Binder variants against a Stenotrophomonas DUF2199 domain-containing protein

The target was a DUF2199 domain-containing protein from Stenotrophomonas.

Target sequence: MQTTRSVPLFDARCSQCGAMFAHPSLGDAVYGELLLCSVDGRQHAIVEGFSAVPAQVAALLADDPHTALWPVLAALADPPAGASWSVALHCPYCGQPDPAFQEGARCGMVEVPVARFTRCATGDLAAQVARLVDSLR

Starting minibinder sequence: NKEIESLAFEAEKLAEYGNERSQKGYYYYYNKAIKIVENAKSDEDLDEAIKFLKALLYILKRR

Folding the sequences together gives this model.
């Protein structure tokens, strides 16, 4: 069973298409975590950087000054239905990525799944990380 | 070791602004690094502690 967390929702307006929508946000005081958004803007998950697989990936990359951690984690996380994860927020109507979306008032709460890393656990994590580093160059 | 002290100081400063869950994770890995330093018998042991501290900063900086 996948863990979920309750996070605030904020009203937003897309700067490209003008659509109004609500989006989850972890807020300003969140270090060691990142909210993933699917590239179609419709799914979200929380990566907890201080959990088992993310911490192992950070250790594997600690001496690599050129590779960003969070895009690698987004690629390793179990994917959302029918889409890919992004480290940016995406408009659910036109797909426009961040930074234009957070302008509104807090409008509620939503349950967001904690990202799972079960697909990468079936293989050699270090080899998978190395391949992703090569592909993300 | 001066590099270890510098890395630990920077990580602690960033972790102070994290939520309770992030701070718990930081403390777990920070304590692993300290244990390696306390039991260190070689430069290789100290390099392992540095690696853990760099990983902590990598996670905290969200890079």
């Amino acid at each position: 069973m996948q863990t979920t967390r309750s996070v605030p929702l904020f009203d937003a307006r897309c700067s490209q298409c003008g659509a109004m929508f609500a989006h989850p946000s972890l807020g300003d005081a969140v270090y060691g975590e990142l909210l993933l958004c699917s590239v179609d803007g419709r799914q979200h998950a929380i990566v907890e950087g201080f959990s088992a697989v993310p911490a192992q990936v950070a250790a594997l990359l600690a001496d690599d000054p050129h590779t960003a951690l969070w895009p690698v984690l987004a690629a390793l996380a179990d994917p959302p239905a029918g889409a890919s994860w992004s480290v940016a927020l995406h408009c659910p109507y036109c797909g426009q990525p961040d930074p234009a979306f957070q302008e509104g008032a807090r409008c509620g709460m939503v349950e967001v799944p904690v990202a799972r890393f079960t697909r990468c656990a079936t293989g050699d994590l270090a080899a998978q990380v190395a391949r992703l580093v090569d592909s993300l160059r | 070791n001066k590099e270890i002290e510098s890395l630990a100081f920077e990580a602690e400063k960033l972790a102070e602004y994290g939520n309770e869950r992030s701070q718990k994770g930081y403390y777990y890995y920070y304590n692993k690094a300290i244990k390696i330093v306390e039991n260190a018998k070689s430069d290789e042991d100290l390099d392992e502690a540095i690696k853990f501290l760099k990983a902590l900063l990598y996670i905290l900086k969200r890079r």

All structures and binding effects reported here were predicted, not measured.

Trial 1 introduced R62Y/R63F at the binder's C-terminal tail, and predicted engagement of the target waned. Neither the variant nor its parent could be placed reliably on the target, so contacts offered no explanation.

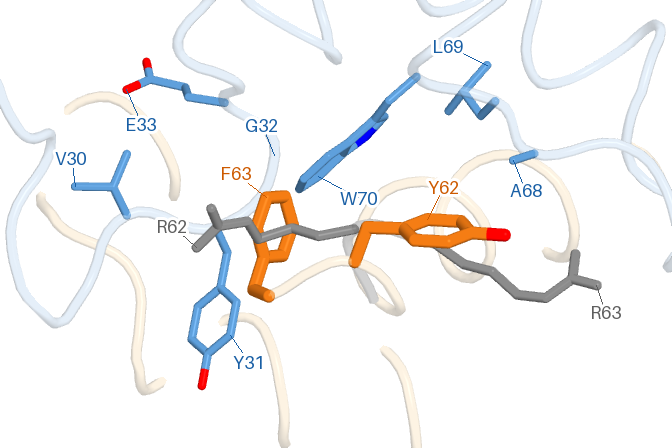
R62Y/R63F near target Y31, E33 and W70, with the parent overlaid on the variant's pose, old side chains gray, new ones orange and target residues blue. These views use one predicted model apiece and draw its polar contacts as dashes; a bond that most other predictions lack is treated as absent in the text.

Trial 2, Y58K in helix 3, gave a large gain in predicted affinity. The binder now adopted a well-defined pose, with K58 lying against target A58 and L61 and hydrogen bonding to the backbone of target D64 and T67. Lysine probably suited this site because its methylenes could cover nonpolar side chains while its amine reached the neighboring loop. This variant became the parent.

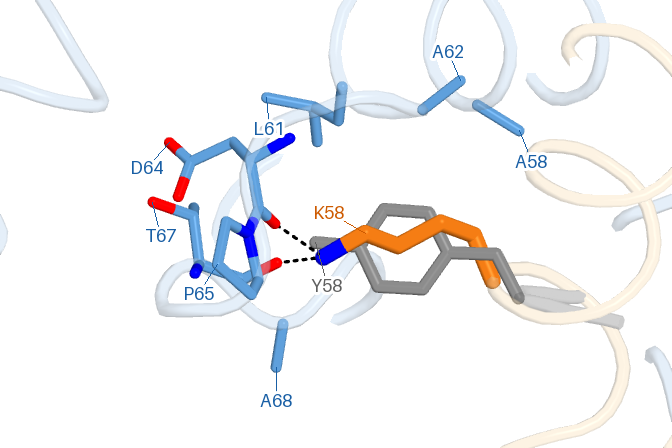
Y58K with target A58, L61, D64 and T67.

In trial 3, K61E in helix 3 appeared to leave the modelled binder worse at binding. Both residues hydrogen bonded to target W70 through their backbone, and binder R62 gained packing against target Y31. These contacts did not account for the decline.

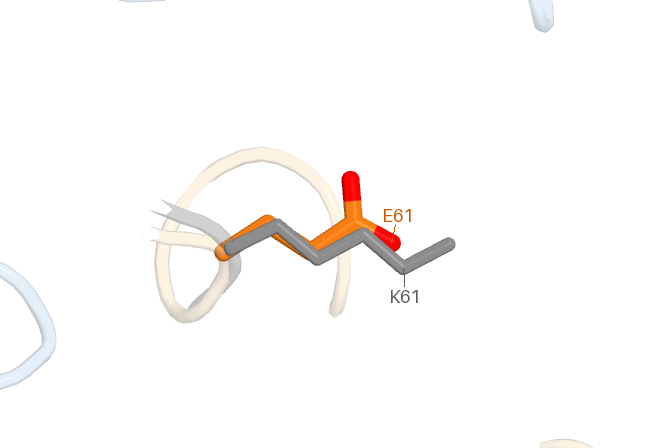
K61E, with no target residue near enough to be drawn.

Trial 4 combined K58N/R62F, and predicted engagement fell sharply. N58 only grazed the target and lacked lysine's hydrogen bonds, while F62 made a backbone hydrogen bond to target W70, which arginine had merely brushed. Among other shifts, binder I59 lost its packing against target L69. Asparagine's shorter reach was a plausible cause, although the changes were not separated.

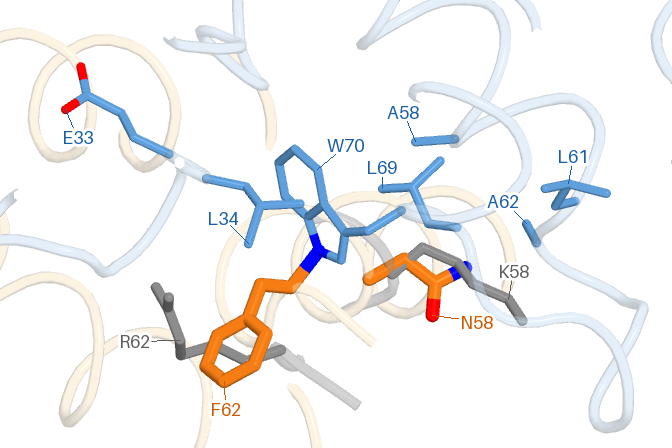
K58N/R62F with target A58, L61, L69 and W70.

Trial 5, K54Y in helix 3, produced a loss of predicted affinity. Tyrosine preserved the contact with target A62 but gave up the salt bridge to target D63. New packing between binder L60 and target F50 apparently did not compensate, suggesting that the charge pair mattered.

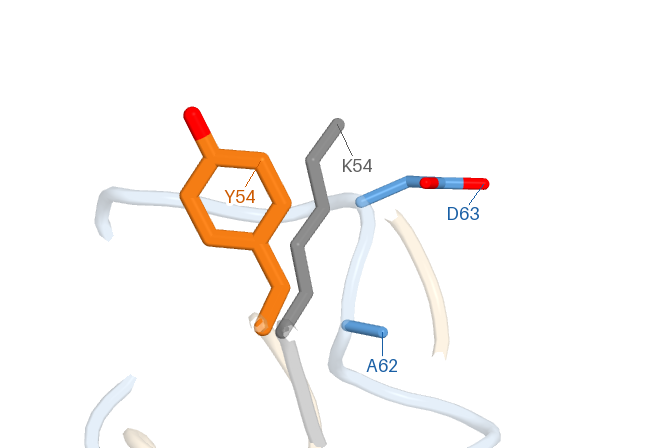
K54Y beside target A62 and D63.

In trial 6, G18L/R62A left the binder better at binding in the model. In the loop after helix 1, L18 packed against target Y31 and F50, where glycine had made little contact. In the tail, A62 settled against target L69 and W70. Binder Y17 and Y26 also gained packing against target Y31 and F50, respectively, although binder R21 lost a salt bridge to target E33. Broader nonpolar contact may explain the gain, but neither change could be credited alone. Both were carried forward.

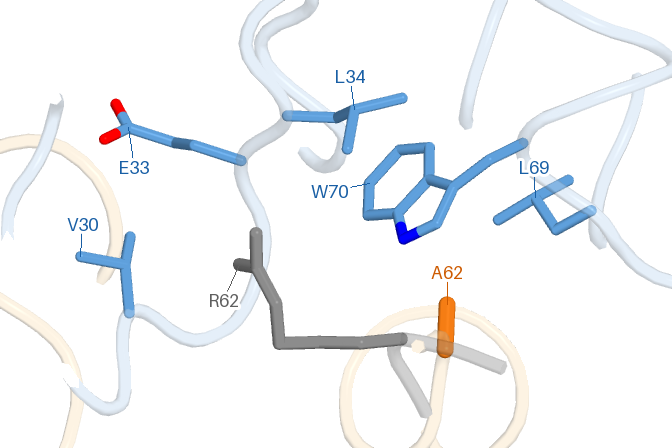
R62A with target E33, L69 and W70.

Trial 7 paired changes in helices 2 and 3, Y26I/K58N, and predicted engagement weakened greatly. In the parent, Y26 had rested on target F50 and K58 had bonded to the backbone of target D64 and T67; the variant had no reliable placement. A second large loss involving K58N cast suspicion on that change without clearing Y26I.

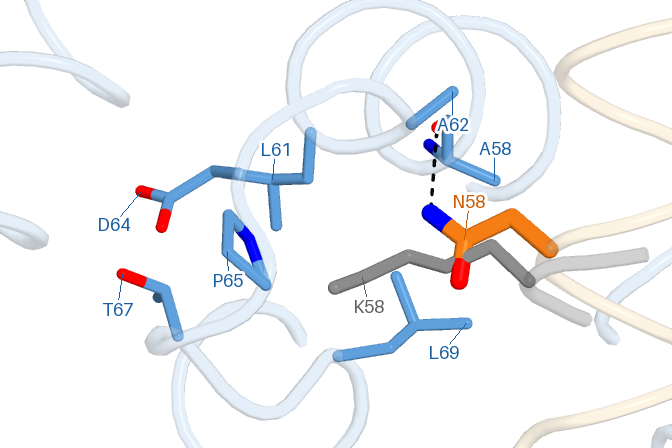
K58N with target L61, D64, T67 and L69.

Trial 8, the loop change L18I, lowered predicted affinity. Isoleucine retained contact with target Y31 but no longer packed against target F50. Because the two isomers are similarly hydrophobic, shape was the likely cause, with leucine's more distant branch point letting it span both rings.

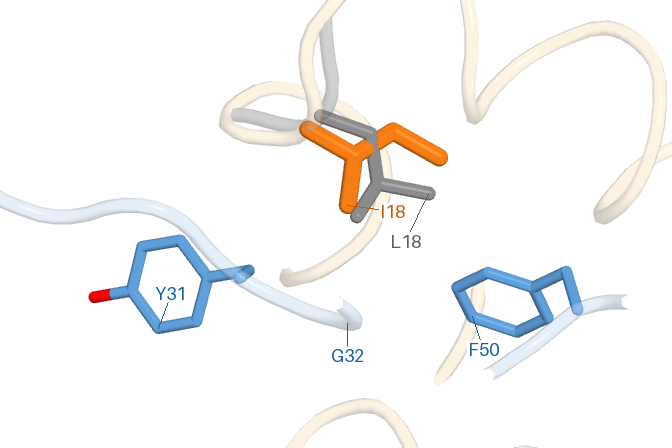
L18I with target Y31, G32 and F50.

In trial 9, Y26K in helix 2 made the binder much worse at binding in the model. Lysine still touched target F50 and added both packing against target Y31 and a hydrogen bond to its backbone. However, binder L18 lost target F50, and binder N19 lost its hydrogen bond to target E33. An aromatic ring at position 26 may have supported the surrounding interface better than a flexible, charged chain.

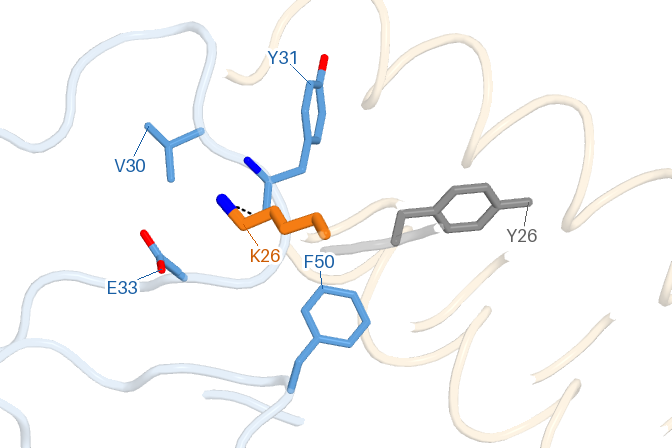
Y26K near target Y31, E33 and F50, with the parent overlaid on the variant's pose.

Trial 10 placed L60K in helix 3, and predicted engagement dropped steeply. Leucine had packed against target F50, whereas the variant's pose was uncertain. The cost of burying a charge beside that phenyl ring was a likely reason.

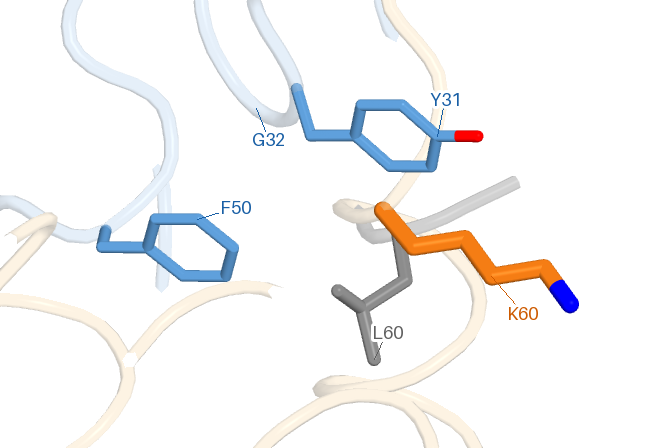
L60K with target Y31, G32 and F50.

Trial 11, Y29G/A62G in helix 2 and the tail, caused a large loss of predicted affinity. Y29 had covered target F50, S51 and A55 and hydrogen bonded to the backbone of target A52, while binder A62 had met target L69 and W70. Without these side chains, no dependable pose emerged. Glycine might also have loosened helix 2, but the individual contributions were unresolved.

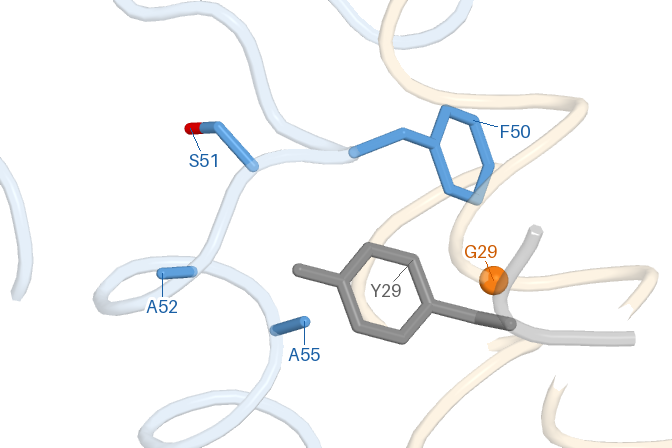
Y29G near target F50, S51, A52 and A55, with the variant overlaid on the parent's pose.

In trial 12, K54E in helix 3 appeared to leave the modelled binder far worse at binding. The change replaced the salt-bridge partner of target D63 with a like charge, and the binder could no longer be positioned with confidence. Repulsion would explain why glutamate cost more than neutral tyrosine had.

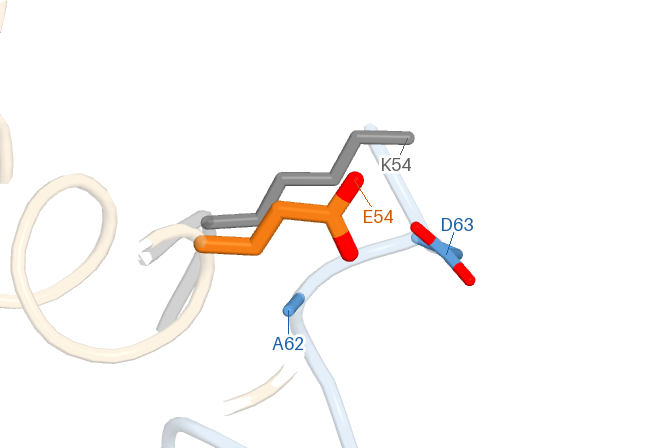
K54E beside target A62 and D63.

Trial 13 introduced G25L in helix 2, and predicted engagement remained about the same. Leucine packed against target F50, which glycine had scarcely reached, but binder Y29 lost its packing against target F50 and S51 and its hydrogen bond to target A52. One set of contacts seemed to have been traded for another, and the parent was retained.

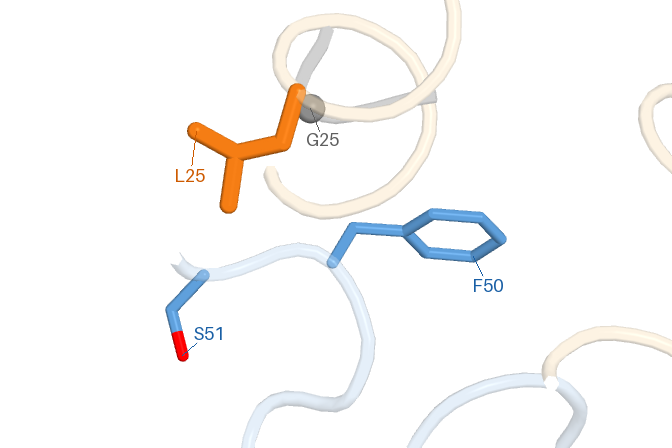
G25L with target F50 and S51.

Trial 14, Y26F/F52Q in helices 2 and 3, yielded a gain in predicted affinity. F26 lay against target F50 as tyrosine had, suggesting that the hydroxyl was dispensable. Binder position 52 went from no stable contact to a glancing one with target A59, and binder I59 lost its packing against target A55. The contacts did not explain the gain or show which change produced it. Both entered the parent.

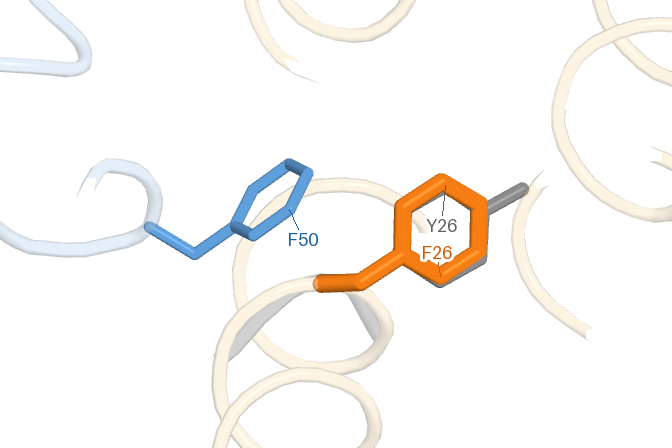
Y26F beside target F50.

In trial 15, R21W/K54D in helices 2 and 3 left the binder worse at binding in the model. R21 had lain against target R5 despite their like charges, whereas W21 only skimmed target E48. D54 lacked the salt bridge to target D63 and hardly touched target A62. The decline fitted the other replacements of K54, although the effect of R21W was not isolated.

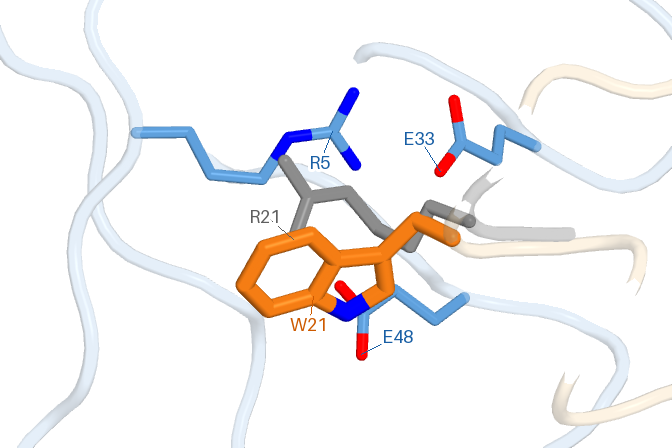
R21W with target R5, E33 and E48.

Trial 16 combined R21E/A62K in helix 2 and the tail, and predicted engagement diminished. E21 removed the like-charge pairing with target R5 but formed no lasting contact in its place. K62 left target L69 and W70 to lie against target Y31 and hydrogen bond to the backbone of target D28, while binder R63 lost target Y31. The rearranged tail may have outweighed contacts gained by binder S22 and I59, but either change could have been responsible.

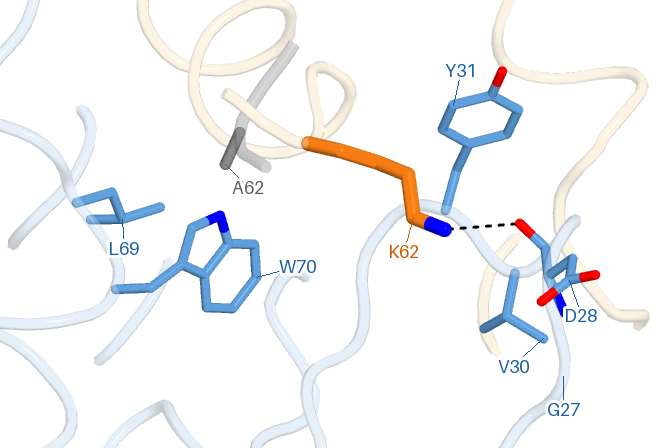
A62K with target D28, Y31, L69 and W70.

The best design overall came from trial 14 and carried G18L/Y26F/F52Q/Y58K/R62A. It had a confidently modelled interface and was predicted to bind far better than the starting sequence.

Final sequence: NKEIESLAFEAEKLAEYLNERSQKGFYYYYNKAIKIVENAKSDEDLDEAIKQLKALLKILKAR

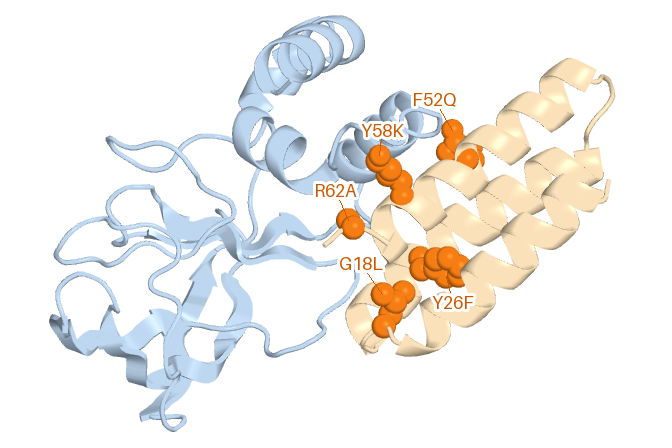
The final complex, with the target pale blue, the binder pale orange and side chains that differ from the start shown as orange spheres.

Overall, the predictions favored a binder that surrounded target F50 with nonpolar and aromatic side chains, supplied here by L18, F26, Y29, L56, I59 and L60. Leucine at binder position 18 bridged target F50 and Y31, and position 26 did best with an aromatic ring. On helix 3, the predictions favored two lysines: K58 to reach the backbone of target D64 and T67, and K54 to pair with target D63. Alanine at binder position 62 fitted against target L69 and W70, although that position was never changed alone.

The predictions argued against lysine at binder positions 26 and 60, isoleucine at 18, glutamate at 61, and the tested alternatives to K54 and K58. Removing the side chains at 29 and 62 together was also strongly disfavored, and added bulk at 25 brought no predicted benefit.